Student: One arginine on a target strand stands out, with a binder tryptophan, leucine and glutamate around it and a binder arginine close by. The target is the sigma-54 modulation protein from Alphaproteobacteria, and the binder is a nanobody.

Target sequence: MKMTDLRVRVTGRNLDVGETMRTKITEDLNRGIARYSSSRDGDAVVTLSKERHLYIVEILLHLDSKVSLEVKADAAEPHAAFAQALEKIEKRVRRTKRKLTDHHNSEKEKGLAAD

Starting nanobody: EVQLVESGGGLVQAGGSLRLSCAASGSIFSDSLLRWYRQAPGKQRELVASIFTARLTFYVDSVKGRFTISRDNAENTLYLQMNSLKPEDTAVYYCWDLDLSTSNKEYWGQGTQVTVSS

A model of the two together, with the target as the first chain:
Amino acid sequence: MKMTDLRVRVTGRNLDVGETMRTKITEDLNRGIARYSSSRDGDAVVTLSKERHLYIVEILLHLDSKVSLEVKADAAEPHAAFAQALEKIEKRVRRTKRKLTDHHNSEKEKGLAAD
Amino acid sequence: EVQLVESGGGLVQAGGSLRLSCAASGSIFSDSLLRWYRQAPGKQRELVASIFTARLTFYVDSVKGRFTISRDNAENTLYLQMNSLKPEDTAVYYCWDLDLSTSNKEYWGQGTQVTVSS
């Protein structure tokens, strides 16, 4: 895994997560997120569960000392739930990184987040 | 089999502090995703904070800056330091453990009551 610094743990809550799904989650998360890390210390825990008719995916993420986030998404199928969770965490990582850059440059100004 | 026992709840005045503990038996916390949840009467149980490592943590916005989640793997104990308590923090607080090592099983404590009076 040449360029990836994100250590990913994938687990199920009373649900078996197959090796193909673990691999896909790990690859997609690294491709979407690891490039935003300013260090090699990023890690994530991805939890997949099923409640009634919905699959739920939760992602707990640490990219660096200032970026720690958790998102949750659900869908009727597990790959769709993960895709939604990944989209949410990517958007939040970008917004958080923009806010940190804007806040640092503007010195406490509560300006509009970079869009 | 893991058993989780919460302690440290009680009645406290607004602005006060409490420290919740969750002691585990039969599990090694070092490879667990740990959480505190809370549930006010008539409400759904909600996430408060999560921790996997000292730096892999998360807090919901309503408690950020006031609550600190931590763990002591040597003592198999999860903590929640609650400062600047508000009446809306009144709830039963639950410890949650997801064992990532071999079982991938989740465990719940039976809860400890926190009541914040004005």

Tutor: That is the target's Arg13, numbering sequentially along each chain, without an antibody scheme. The site lies mostly on strands, with basic Arg9 and Arg13, greasy Val45 and Leu60, and acidic Asp41, Asp43 and Glu70. Every structure and binding effect we discuss is computed, and none is measured.

Student: Substitutions are always in the binder, so take L100M. In CDR3, Leu100 rests on the target's Arg9 and Thr11, and its backbone hydrogen-bonds to Arg9.

Tutor: The modelled interaction gets stronger, making this the running best. Met100 keeps those contacts and adds the target's Val45. Its flexible chain may fit this surface more comfortably.

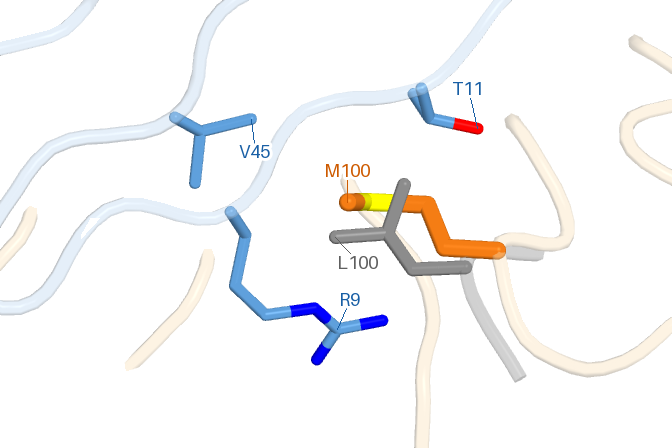
L100M beside target Arg9, Thr11 and Val45, with the old side chain gray, the new one orange and target residues blue. Throughout, dashed lines are the polar contacts of just the one model drawn; some don't hold up in repeat predictions, and the text doesn't count them.

Student: What about F58V? Phe58, in CDR2, lies against the target's Leu69 and Glu70.

Tutor: Predicted affinity is lower. Val58 touches target Leu60, Ser68 and Leu69 but misses Glu70, and binder Arg55 loses its hydrogen bond to the target's Asp41 backbone. Valine is probably too short to cover what the ring does.

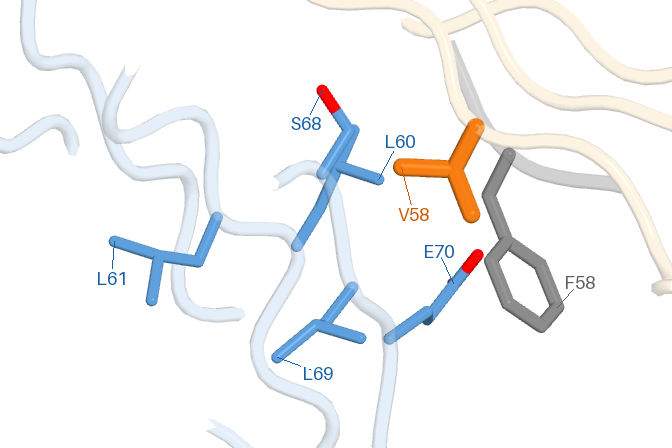
F58V with target Leu60, Leu61, Ser68, Leu69 and Glu70.

Student: L33I/F58H changes that ring along with CDR1's Leu33, which only grazes target Val45, Thr47 and Leu60.

Tutor: It is predicted to bind much more weakly. Ile33 settles on Val45, while His58 keeps Glu70 and loses Leu69. A smaller, polar ring may cover this patch poorly, though either substitution could be responsible.

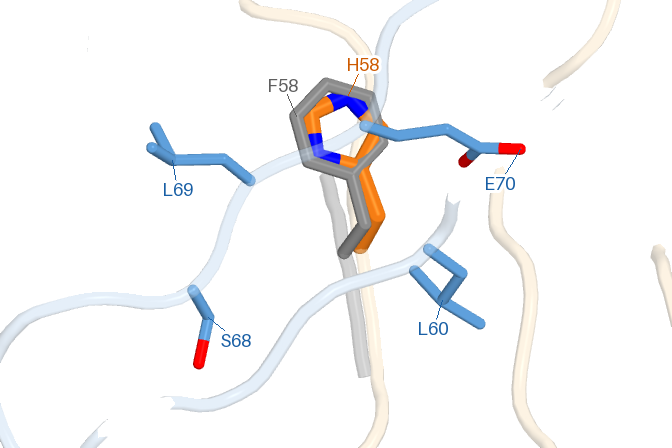
F58H with target Leu60, Ser68, Leu69 and Glu70.

Student: And R55F/T57L/L98K? In CDR2, Arg55 forms salt bridges with target Asp41 and Asp43 and contacts His62, while Thr57 brushes Leu60 and Ser68. In CDR3, Leu98 leans on Arg13.

Tutor: This variant is far inferior by the score, with no reliable pose. Removing a positive charge from the aspartates and adding one beside Arg13 could both hurt.

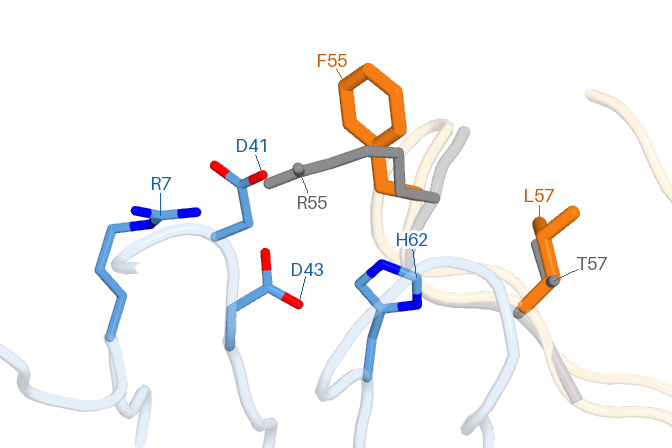
R55F and T57L overlaid on the earlier pose, with target Arg7, Asp41, Asp43 and His62.

Student: How does F58L/L98Q/T102S fare? Phe58 and Leu98 have the partners we named, and CDR3's Thr102 has no lasting target contact.

Tutor: Predicted affinity falls sharply, and the binder cannot be placed with confidence. Losing the ring and making position 98 polar may weaken packing at separate spots, but their shares are unknown.

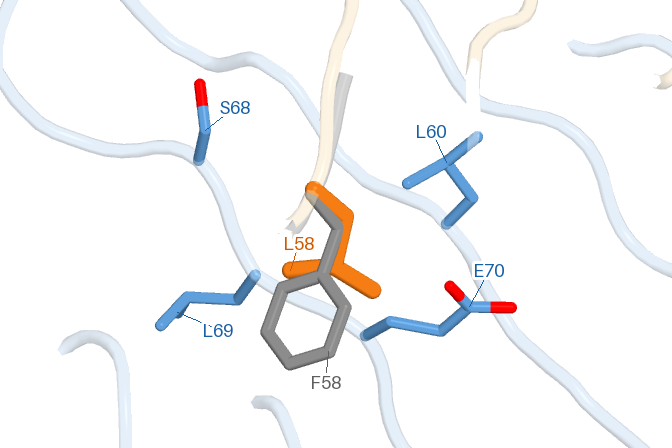
F58L overlaid on the earlier pose, with target Leu60, Ser68, Leu69 and Glu70.

Student: S50D/L56P is all in CDR2. Ser50 hydrogen-bonds to target Glu70, and Leu56 nestles among Asp43, Val45, Leu60, Leu61 and His62.

Tutor: The pair is predicted to destabilize the complex greatly, leaving no dependable pose. Aspartate would face another acid, and proline could distort the loop.

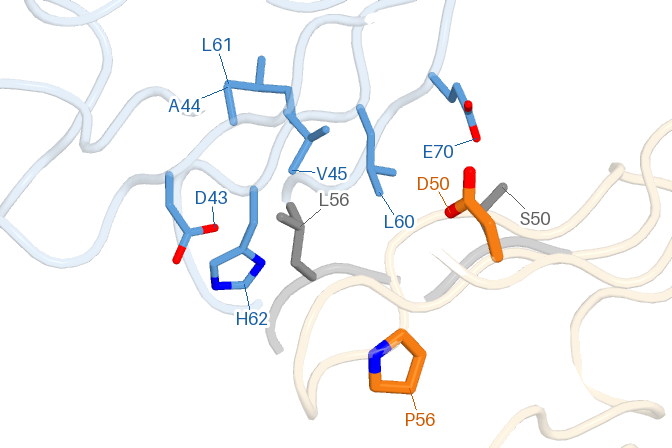
L56P and S50D overlaid on the earlier pose, with target Asp43, Val45, Leu60, His62 and Glu70.

Student: Consider T57I/M100L/E106D. Thr57 hardly touches the target, Met100 covers Arg9, Thr11 and Val45, and CDR3's Glu106 has a salt bridge with Arg13.

Tutor: Predicted affinity is about unchanged, so the running best stays. Ile57 remains marginal, and Asp106 keeps the salt bridge and presses against Arg13. Leu100 also reaches Val45 here, so that contact alone cannot explain methionine's earlier advantage.

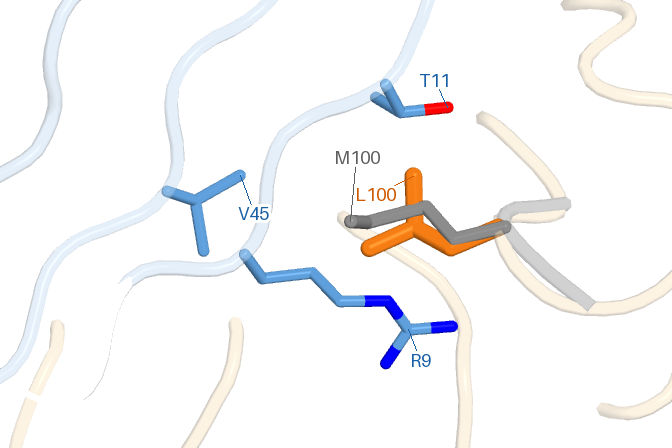
M100L with target Arg9, Thr11 and Val45.

Student: R55Y/T57K replaces the arginine paired with the target's aspartates, and the threonine skimming Leu60 and Ser68.

Tutor: The modelled interaction gets weaker. Tyr55 retains the target's His62 but loses both aspartates, while Lys57 gains a backbone hydrogen bond with Ser68. That bond probably cannot make up for the lost charge pairing.

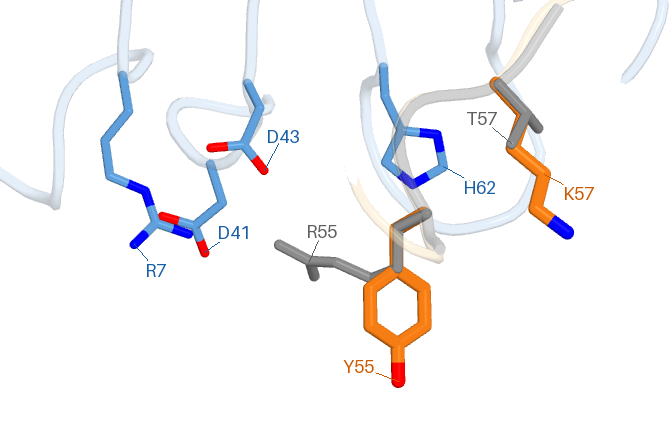
R55Y and T57K with target Arg7, Asp41, Asp43 and His62.

Student: What of F58Y/L98F/S103T? Phe58 sits on target Leu69 and Glu70, Leu98 on Arg13, and CDR3's Ser103 holds nothing steadily.

Tutor: It is predicted to bind more tightly and becomes the running best. Tyr58 keeps the same partners, Thr103 stays free, and Phe98 spreads across Thr11, Arg13 and Thr47. Binder Glu106 now rests on Arg13, though Asn104 loses its hydrogen bond to Thr11. Phe98's wider coverage is a plausible cause, but it is not isolated.

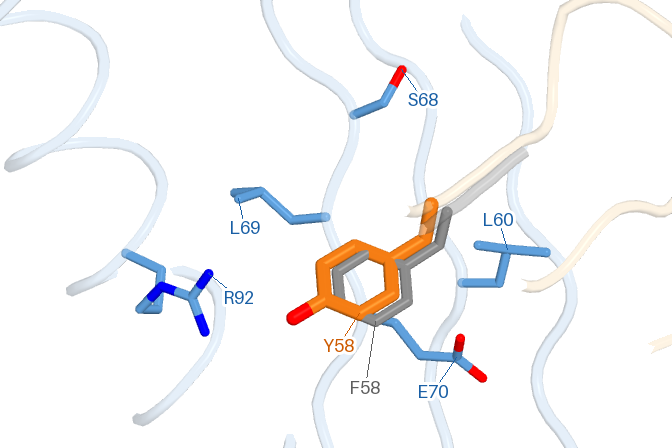
F58Y with target Leu60, Ser68, Leu69, Glu70 and Arg92.

Student: And S50D alone? Ser50 now touches target Leu60 as well as bonding to Glu70.

Tutor: Predicted affinity is much lower, and no convincing pose emerges. This substitution is therefore damaging even without the proline, probably because it swaps a hydrogen bond for repulsion from Glu70.

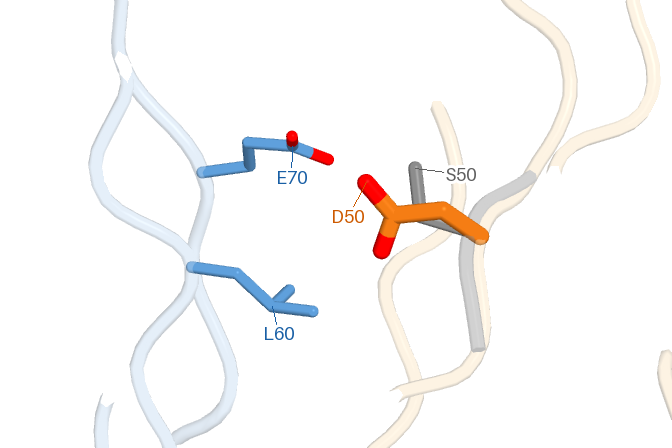
S50D overlaid on the earlier pose, with target Leu60 and Glu70.

Student: D31N alters the CDR1 aspartate that forms a salt bridge with target Arg9.

Tutor: That variant is inferior by the score. Asn31 still hydrogen-bonds to Arg9, and binder Phe52 gains contact with it too. Since the shape is nearly the same, the missing charge is the likely cost.

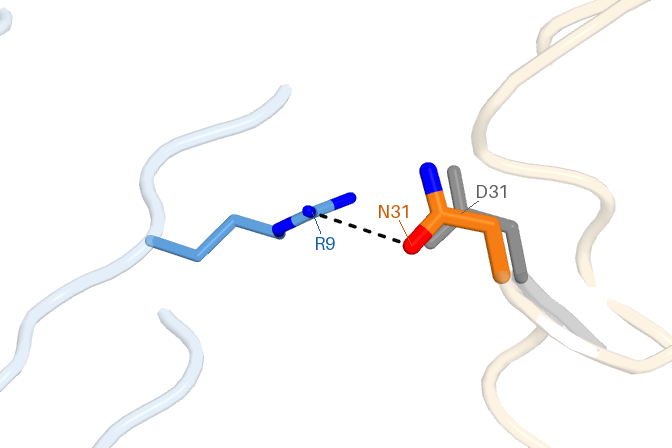
D31N with target Arg9.

Student: What happens with R55A? Arg55 pairs with target Asp43, bonds to Asp41's backbone and contacts His62.

Tutor: The modelled interaction gets far weaker. Ala55 keeps the packing and backbone hydrogen bond with His62, but neither aspartate contact. Arginine's long, charged side chain appears to anchor this end of the site.

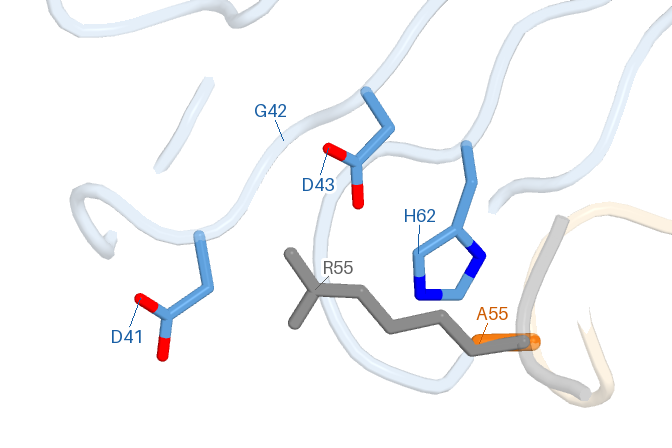
R55A with target Asp41, Gly42, Asp43 and His62.

Student: Take L56Y/T57S/Y58W. Leu56 lies between target residues Asp43 to Val45 and Leu60 to His62. Thr57 makes only glancing contact, and Tyr58 covers Leu69 and Glu70.

Tutor: Predicted binding is much weaker, without a trustworthy pose. The larger rings may crowd the interface, especially in Leu56's snug seat, though no single substitution can be blamed.

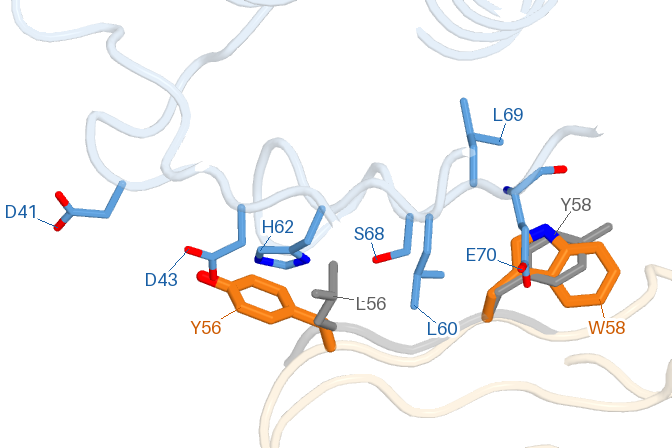
L56Y and Y58W overlaid on the earlier pose, with target Asp43, Leu60, His62, Leu69 and Glu70.

Student: D31S puts a serine where the aspartate pairs with target Arg9.

Tutor: It is predicted to destabilize the complex severely. Ser31 has no stable contact with the target. Asparagine at least keeps a hydrogen bond, so both reach and charge seem to matter.

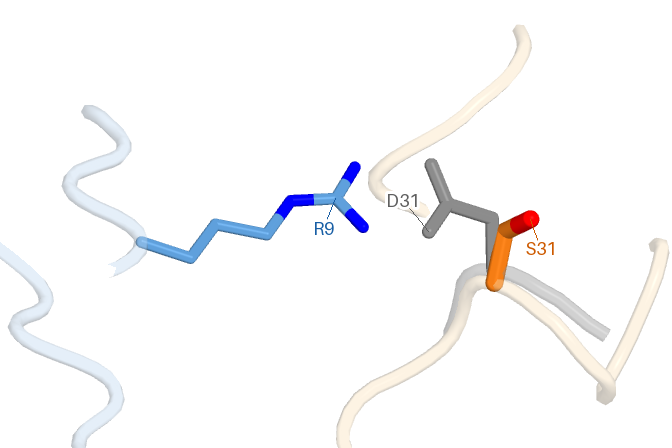
D31S with target Arg9.

Student: How about T57I/E106D, with Met100 left in place? Thr57 grazes target Leu60 and Ser68, and Glu106 rests on Arg13.

Tutor: This variant is superior by the score and becomes the running best. The new residues keep those same contacts, and binder Leu56 loses target Val45, so the contacts do not explain the gain. Reverting Met100 may have masked a benefit earlier, but the background also differs now.

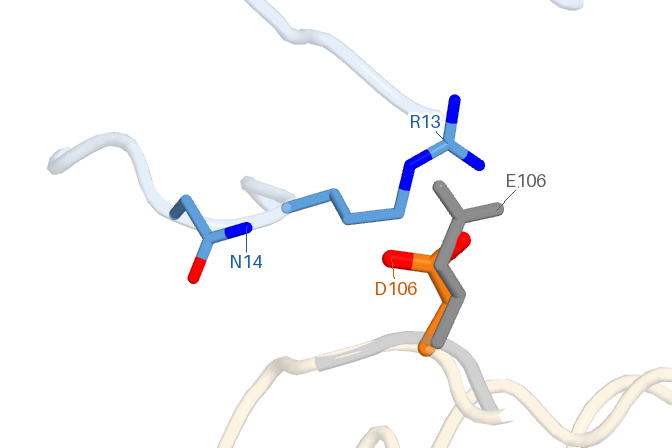
E106D with target Arg13 and Asn14.

Student: Y58P/F98L/K105F replaces the ring on target Leu69 and Glu70, the ring on Thr11, Arg13 and Thr47, and a CDR3 lysine that just reaches Asn14.

Tutor: Predicted affinity drops steeply, and the pose is uncertain. Both rings' coverage is given up, and proline may also disturb the binder's backbone.

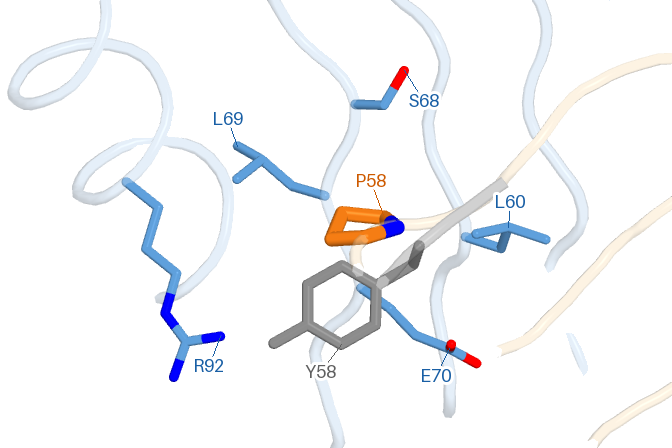
Y58P overlaid on the earlier pose, with target Leu60, Ser68, Leu69, Glu70 and Arg92.

Student: And Y58R/D106S? Tyr58 lies on target Leu69 and Glu70, and Asp106 against Arg13.

Tutor: The modelled interaction becomes much weaker, with no settled pose. Arginine might seem a match for Glu70, but the variant sacrifices both a ring and the acid beside Arg13, and either could matter.

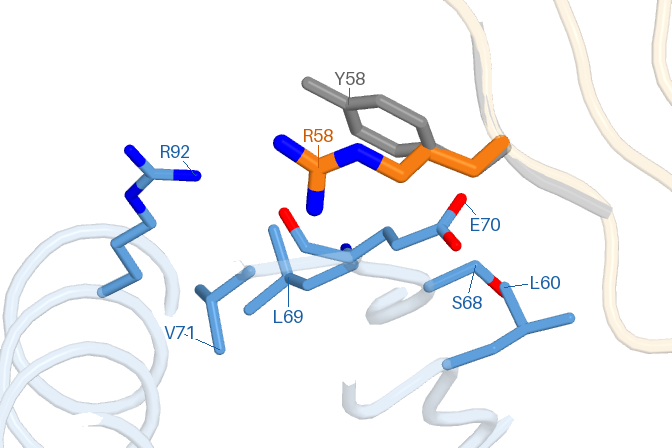
Y58R overlaid on the earlier pose, with target Leu69, Glu70, Val71 and Arg92.

Student: S50R/Y58F changes the serine bonded to target Glu70 and the tyrosine lying over Leu69 and Glu70.

Tutor: It is predicted to bind far more weakly, and its placement is unreliable. Phe58 is compatible with earlier designs, so suspicion falls on Arg50, which may be too bulky despite its complementary charge.

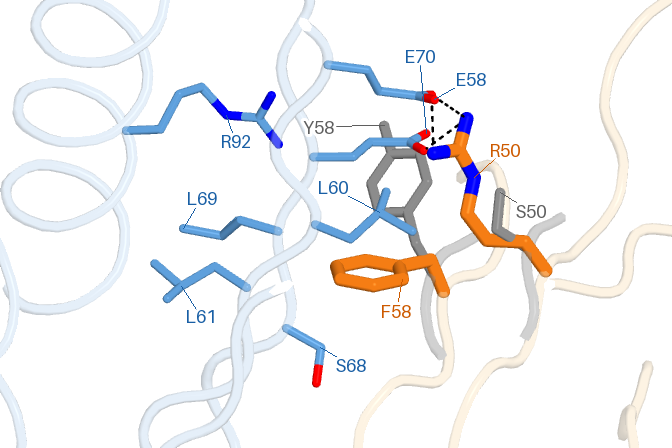
Y58F and S50R with target Glu58, Leu60, Leu69, Glu70 and Arg92.

Student: Which design comes out best overall?

Tutor: The one carrying T57I/F58Y/L98F/L100M/S103T/E106D. Its predicted affinity is much higher than the starting nanobody's, and its interface is modelled with confidence.

Its sequence: EVQLVESGGGLVQAGGSLRLSCAASGSIFSDSLLRWYRQAPGKQRELVASIFTARLIYYVDSVKGRFTISRDNAENTLYLQMNSLKPEDTAVYYCWDFDMSTTNKDYWGQGTQVTVSS

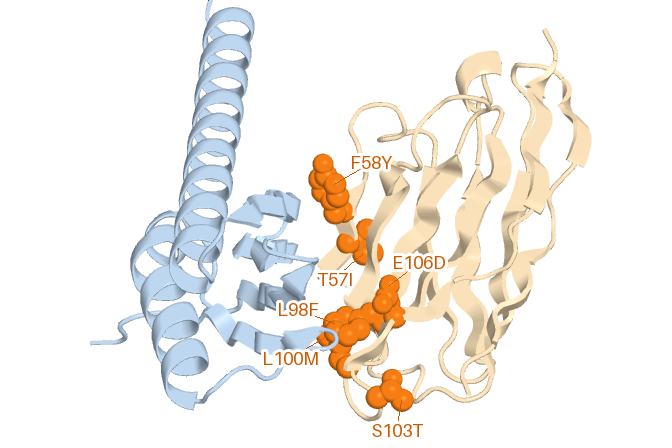
The whole final complex, with the target pale blue, the binder pale orange and side chains that differ from the start as orange spheres.

Student: So what does this target want from a binder?

Tutor: The predictions favor matched charges around well-fitted packing. Single substitutions support an aspartate at binder position 31 for target Arg9, an arginine at 55 for Asp43 and Asp41, and methionine at 100 over Arg9, Thr11 and Val45. They also favor serine over aspartate at 50, facing Glu70, and a ring over valine at 58, where phenylalanine or tyrosine covers Leu69 and Glu70.

Combined variants suggest, less firmly, leucine at 56 against Leu60 and His62, with phenylalanine at 98 and an acid at 106 around Arg13. Binder Arg35 pairs with target Glu58 and Glu70, Phe52 rests on Val45 and Trp96 on Arg13, but none of these is varied.

The predictions argue against neutralizing 31 or 55, shrinking 58 or placing an acid at 50. More tentatively, they discourage bulk at 50 or 56, polar residues at 98 and proline in CDR2.